User: The target is a DUF2267 domain-containing protein.

Target sequence: MDDNQFIDLVATRAGTSAEQATALTRATLTTLAERIDGGEARDLADQLPEALRPYAFGPGETAERFGLDVFVERVSGRAEVDVDQARDGVTAVLDVLREALAADAYEQVVAQLPGEFGEVADQSAPYVERTR

Starting minibinder sequence: GILTVEELKEIFKELGIKLNIAYELYNKERLKKAKEILEEYLKENPIKAKEIDAYFFEDEDYNLYKFIITTEDGEHKVLEVIER

Predicted starting complex, target first:
Amino acid sequence: MDDNQFIDLVATRAGTSAEQATALTRATLTTLAERIDGGEARDLADQLPEALRPYAFGPGETAERFGLDVFVERVSGRAEVDVDQARDGVTAVLDVLREALAADAYEQVVAQLPGEFGEVADQSAPYVERTR
Amino acid sequence: GILTVEELKEIFKELGIKLNIAYELYNKERLKKAKEILEEYLKENPIKAKEIDAYFFEDEDYNLYKFIITTEDGEHKVLEVIER
Repeated sequence: MDDNQFIDLVATRAGTSAEQATALTRATLTTLAERIDGGEARDLADQLPEALRPYAFGPGETAERFGLDVFVERVSGRAEVDVDQARDGVTAVLDVLREALAADAYEQVVAQLPGEFGEVADQSAPYVERTR
Repeated sequence: GILTVEELKEIFKELGIKLNIAYELYNKERLKKAKEILEEYLKENPIKAKEIDAYFFEDEDYNLYKFIITTEDGEHKVLEVIER
């Protein structure tokens, strides 16, 4: 899947323009990279279209632990959209990631996410959150 | 006066660069620092940027300014500056 296909799917599923879907995708990937461990963020980035890879690197090796509400708020502020649009965008991006990534790579990402990420996340996530 | 997000976007727009500023940079000190970093980088690096995404991350021990620079030929350059 190339970056244009990725963005088009996000736009369709989020019900937005291509420009807004690009912003939502970039913001979601950046926020996701903060929420998962650096190793998993790098594995995610390796499977992304080249234009999206720079956004999937977080500031450190250890995941910051926050829930869905904070995740959506960060995406809202980074993509400059309201919270409802951000929620739709996050859902759409995760849904497209499920199609774009190898199944085991996707499962490793969602295993680190809290179960409140709904239908796109595995409720029985196997990983223990790490704190400092 | 005090630098605003819209003023910084306009400065870069006049250079032919679309500047996207993440909400964490909506702080006068952070915005001023981001402007200084970008101006110094572009002065010292002869690249033809068309778009820049600017982010700020607060870590436990450090602050991080991150810029993803898209060139006119579609390449991406990443600039990261750690602030103790």

All structures and binding outcomes here are computed predictions, not measurements.

What happens when binder Tyr23 is swapped to Arg?

Expert: The candidate ranks far higher and becomes the parent, the design that further swaps build on. In this binder loop, Tyr23 rests against target Arg74, Gly77 and Arg78. Arg23 stays against Gly77, forms a backbone-to-backbone hydrogen bond with it, and hydrogen bonds to target Ser76. Binder Tyr55 also gains contact with target Arg78. Removing the bulky ring may let the loop settle more comfortably against the end of this target helix.

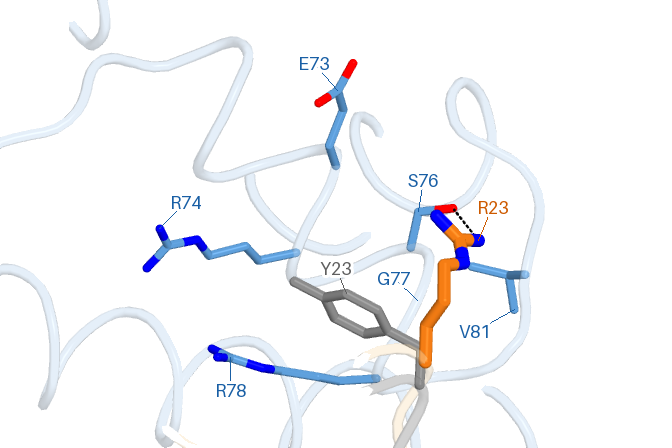
Binder Tyr23 to Arg, with the old side chain gray, the new one orange, and target residues including Arg74, Ser76, Gly77 and Arg78 blue. Only one of the repeated predictions is pictured each time, with dashes for its possible hydrogen bonds; only those that persist from model to model count as bonds in the text.

User: How about Arg30 to Glu, in the binder's second helix?

Expert: The predicted effect is negative, so Arg30 stays. Neither side chain keeps a steady hold on the target, and the interface contacts do not explain the cost of this charge reversal.

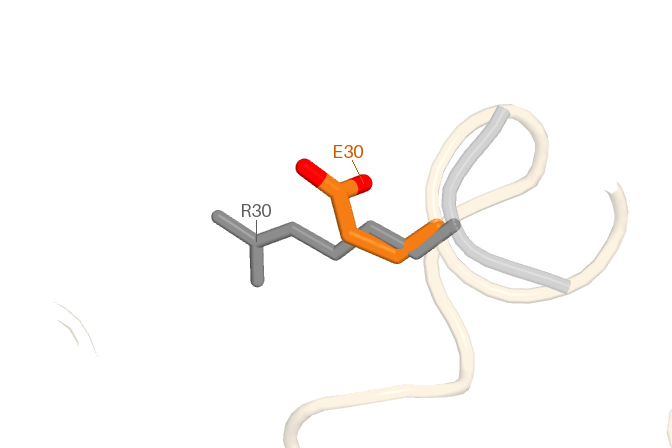
Binder Arg30 to Glu, with no target residue near enough to draw.

User: What does Phe57 to Tyr do on the binder's second strand?

Expert: It is strongly disfavored by the calculation. Binder Phe57 lies against target Thr30, Glu34 and Pro59, whereas the Tyr candidate cannot be placed reliably on the target. Tyrosine adds only a hydroxyl, which suggests that this spot lacks either the room or a hydrogen-bond partner for it.

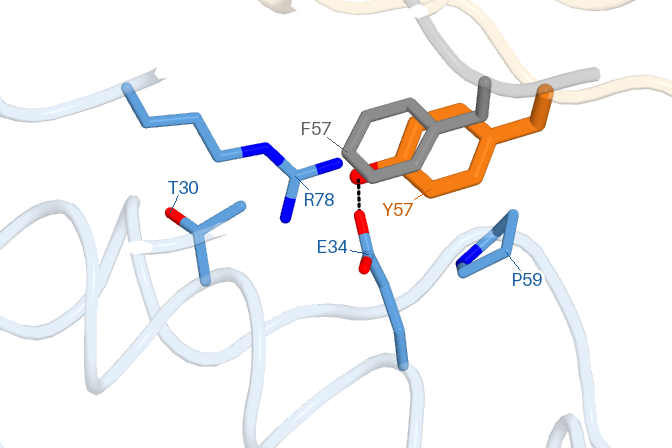
Binder Phe57 to Tyr beside target Thr30, Glu34, Pro59 and Arg78.

User: And Arg23 to Pro, back in the binder loop?

Expert: It ranks about level with the parent, which keeps Arg23. Pro23 sits against target Gly77 and Arg78 without arginine's hydrogen bonds. Binder Ala22 and Tyr55 lose contact with target Arg78, and binder Tyr26 loses its hydrogen bond to target Glu80. Since proline does as well anyway, the earlier gain may owe more to removing tyrosine than to arginine's particular bonds.

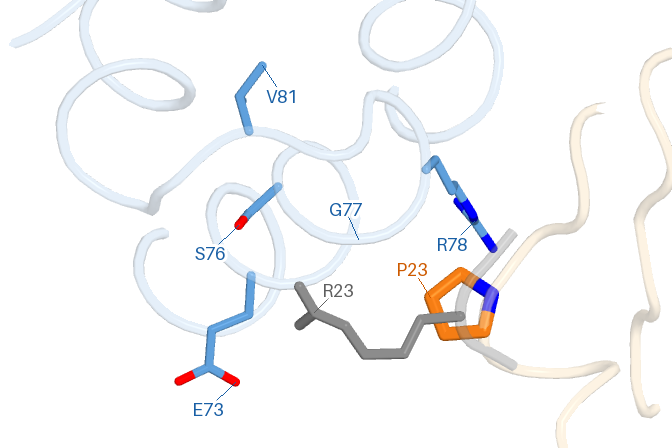
Binder Arg23 to Pro near target Ser76, Gly77 and Arg78.

User: How does binder Glu24 to Asp fare?

Expert: This candidate underperforms in silico and is set aside. Both acids form a salt bridge from the loop to target Arg78. Aspartate is one carbon shorter, but the unchanged pairing offers no clear reason for the drop.

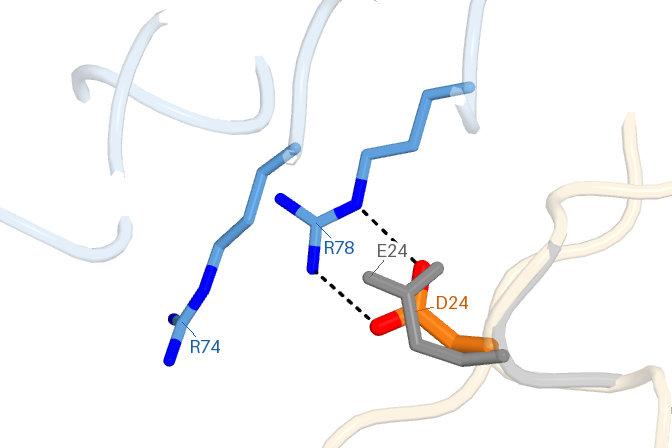
Binder Glu24 to Asp with target Arg74 and Arg78.

User: What about Ile68 to Trp, on the binder's third strand?

Expert: It is expected to be a much weaker binder. Ile68 fits against target Pro54 and Tyr55, and with tryptophan the prediction finds no dependable binding arrangement. Both side chains are hydrophobic, so the likely trouble is a double ring too large for the space.

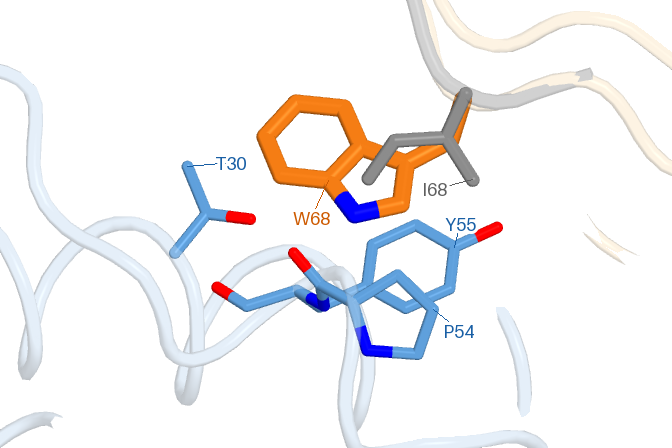
Binder Ile68 to Trp, overlaid on the parent's pose, with target Thr30, Pro54 and Tyr55.

User: On the same strand, what comes of Leu64 to Met?

Expert: The predicted effect is neutral, and the parent retains Leu64. Either side chain touches target Pro59, and binder Glu24 picks up packing against target Arg78. The proline ring seems equally well served by either medium-sized nonpolar partner.

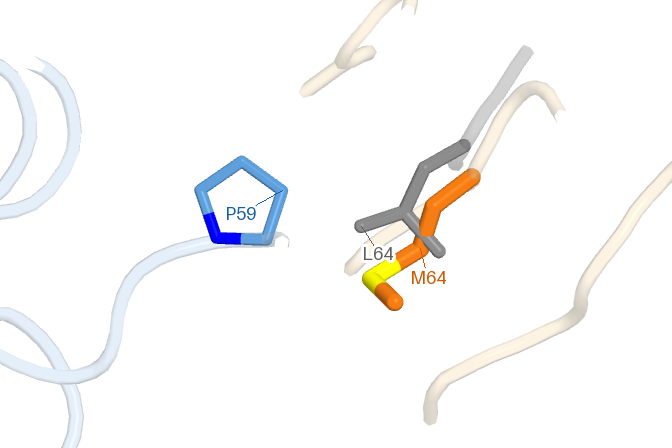
Binder Leu64 to Met next to target Pro59.

User: What happens with binder Phe57 to Val?

Expert: The candidate ranks far lower. Where phenylalanine covers target Thr30, Glu34 and Pro59, valine only grazes Glu34, Pro59 and Glu64. A new hydrogen bond from binder Arg23 to the backbone of target Val81 does not make up the difference. Taken with the tyrosine result, this suggests a site that needs the reach of a ring without a polar tip.

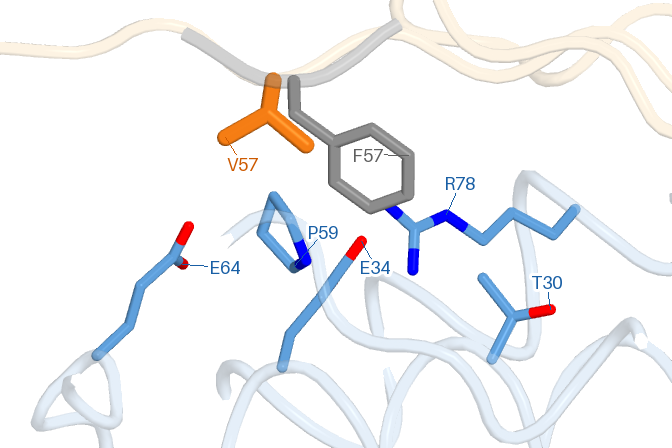
Binder Phe57 to Val among target Thr30, Glu34, Pro59 and Glu64.

User: How does binder Ala22 to Gln compare with the parent?

Expert: The calculation heavily disfavors it. Ala22 tucks its methyl group against target Arg78, while the glutamine candidate has no trustworthy docked position. The loop probably runs too close to the target here to accept a longer, polar side chain.

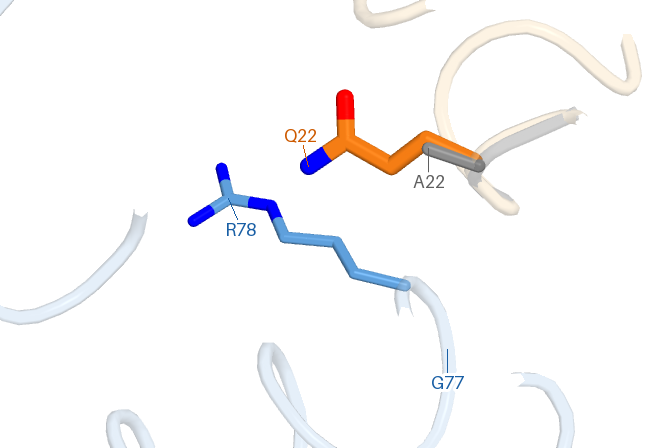
Binder Ala22 to Gln, laid onto the parent's pose, beside target Gly77 and Arg78.

User: And Ile21 to Phe, on the binder's first strand?

Expert: It underperforms in silico by a wide margin. Both residues merely brush target Gly77 and Glu80, so the contacts leave the loss unexplained. One possibility is that the ring disturbs the binder's own packing.

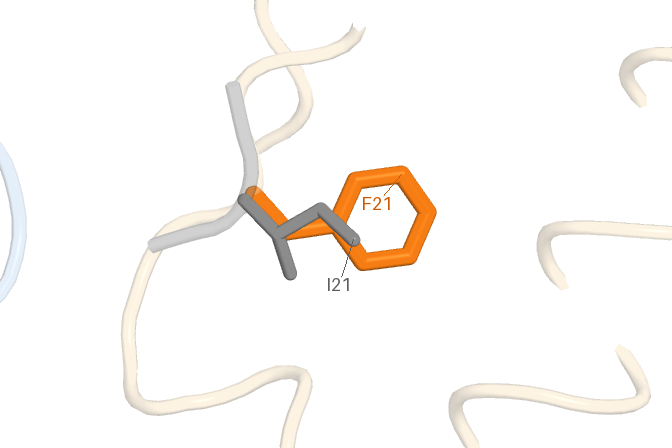
Binder Ile21 to Phe, with no target residue within drawing range.

User: What does Glu51 to Trp do on the binder's second strand?

Expert: This swap outperforms the parent in silico and is carried forward alongside Arg23. Glu51 forms a salt bridge with target Arg26, and Trp51 trades that for packing across target Glu19, Thr22 and Arg26. Binder Lys18 also gains packing against target Glu19, and binder Asn20 hydrogen bonds to the backbone of target Arg78. A broad ring covering the carbon-rich parts of these helix side chains is plausibly worth more than the lost charge pair.

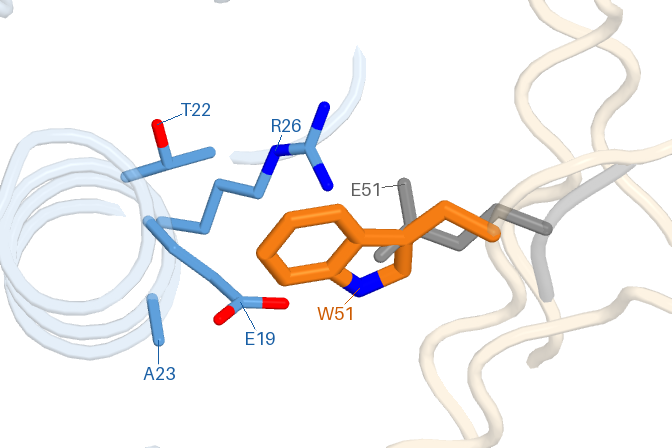
Binder Glu51 to Trp with target Glu19, Thr22, Ala23 and Arg26.

User: What about Tyr55 to Phe in the binder?

Expert: The ranking is essentially unchanged, so the parent keeps tyrosine. Both rings nestle against Thr30, Tyr55 and Arg78 of the target. The ring appears to do the work, with little help from the hydroxyl.

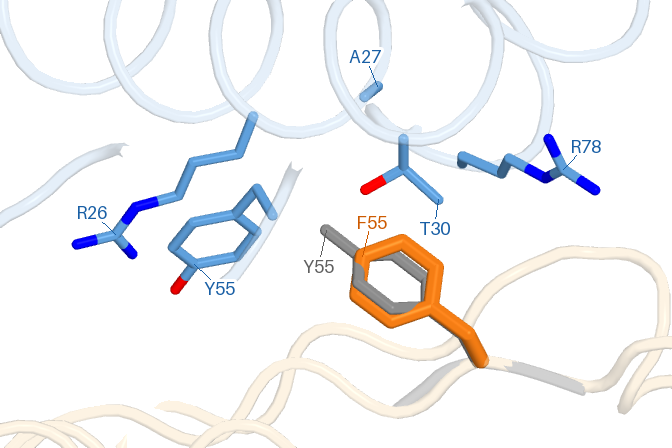
Binder Tyr55 to Phe amid target Arg26, Ala27, Thr30, Tyr55 and Arg78.

User: How does binder Asp53 to Trp turn out?

Expert: The predicted effect is strongly negative. From the second strand, Asp53 forms a salt bridge with target Arg26 and both hydrogen bonds to and leans on target Tyr55. With tryptophan, no convincing complex emerges. The swap removes the charge and adds considerable bulk, and either could spoil this polar junction.

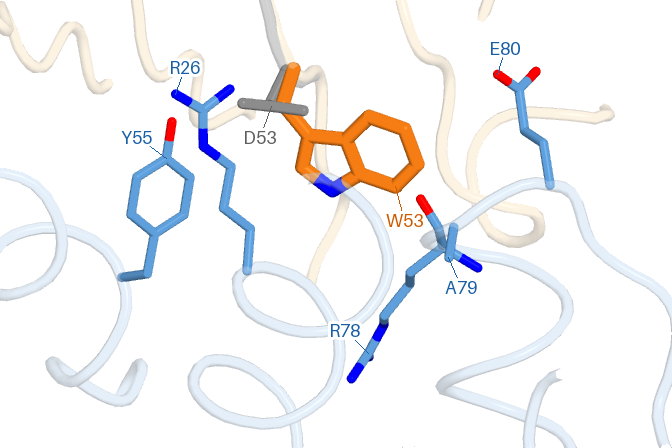
Binder Asp53 to Trp, superimposed on the parent's pose, near target Arg26, Tyr55 and Arg78.

User: What is the result of Asp59 to Gln, in the loop after that binder strand?

Expert: The candidate is expected to be a stronger binder and becomes the parent, keeping Arg23 and Trp51. Asp59 has no lasting contact with the target, whereas Gln59 reaches target Pro59. Binder Val78 also comes to rest on target Pro54. A longer, uncharged side chain may lie against the nonpolar proline ring more readily than a short acid does.

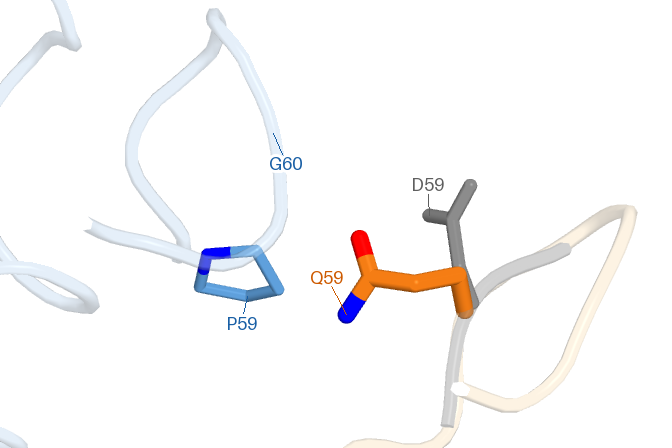
Binder Asp59 to Gln beside target Pro59 and Gly60.

User: What does binder Glu24 to Asp do in this parent?

Expert: Here it is neither favored nor disfavored by the calculation, and Glu24 stays. Asp24 loses the salt bridge to target Arg78, and binder Val78 leaves target Pro54. Meanwhile, binder Ile21 gains a backbone hydrogen bond to target Glu80, and binder Arg23 bonds to both the backbone and side chain of target Ser76. These gains may offset the losses. The same swap ranks lower in the earlier parent with its bridge intact, so its effect seems to depend on context.

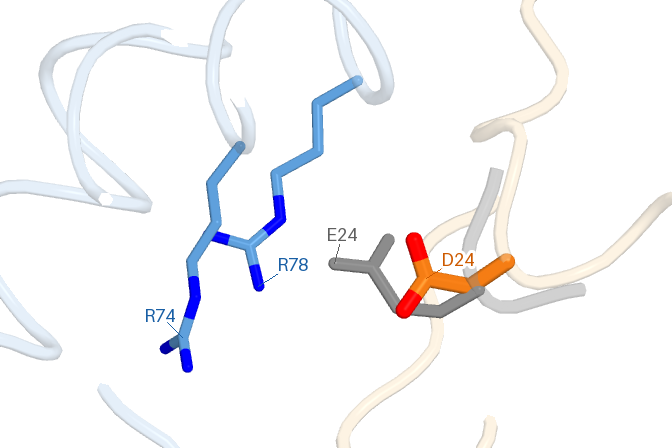
Binder Glu24 to Asp alongside target Arg74 and Arg78.

User: And binder Asp53 to Phe?

Expert: It ranks far below the parent. Phenylalanine cannot supply aspartate's salt bridge to target Arg26 or its hydrogen bond to target Tyr55, and the candidate's placement becomes uncertain. As with tryptophan, a large ring seems a poor substitute for a compact acid, though these swaps do not separate size from charge.

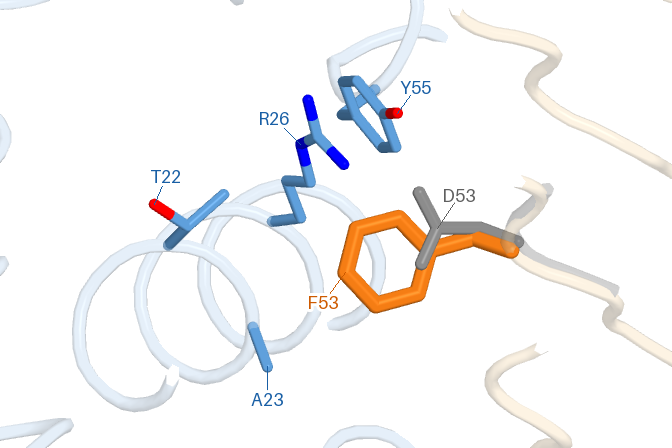
Binder Asp53 to Phe, placed on the parent's pose, with target Thr22, Ala23, Arg26 and Tyr55.

User: Which candidate comes out best overall?

Expert: The one combining Tyr23 to Arg, Glu51 to Trp and Asp59 to Gln. It ranks far higher than the starting design, and its interface is predicted with confidence.

Its sequence: GILTVEELKEIFKELGIKLNIARELYNKERLKKAKEILEEYLKENPIKAKWIDAYFFEQEDYNLYKFIITTEDGEHKVLEVIER

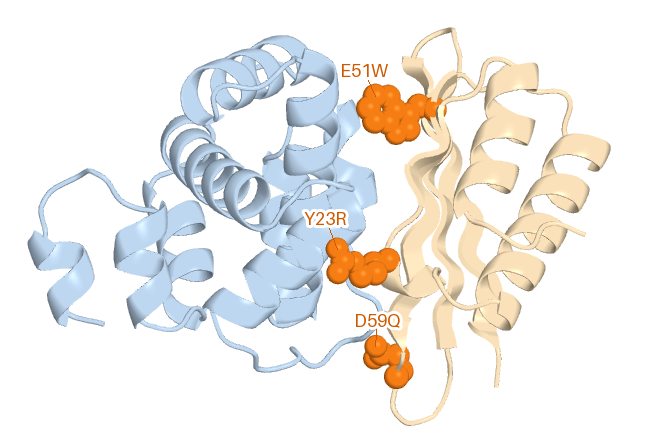
The whole final complex, with the target pale blue, the binder pale orange and the side chains that differ from the start as orange spheres.

User: So what does this target want from a binder?

Expert: The predictions favor strands that lay closely fitted side chains across the target's helices and its Pro59 loop. Binder Phe57, Ile68 and Asp53 appear central: a plain aromatic ring against target Thr30, Glu34 and Pro59, a medium-sized hydrophobic group against target Pro54 and Tyr55, and a small acid linking target Arg26 and Tyr55.

Around that core, they favor a broad ring at binder position 51 and a longer, neutral side chain at 59. Binder position 55 accepts Tyr or Phe, and 64 accepts Leu or Met. In the binder loop facing target Gly77 and Arg78, they prefer small Ala at 22 and Arg or Pro at 23, with Glu the safer acid at 24.

In the binder, the predictions argue against large rings at 21, 53 and 68, Gln at 22, Tyr at 23, and either adding a hydroxyl to Phe57 or shrinking it to Val. They also disfavor swapping Arg30 to Glu, even though that position has no steady contact with the target.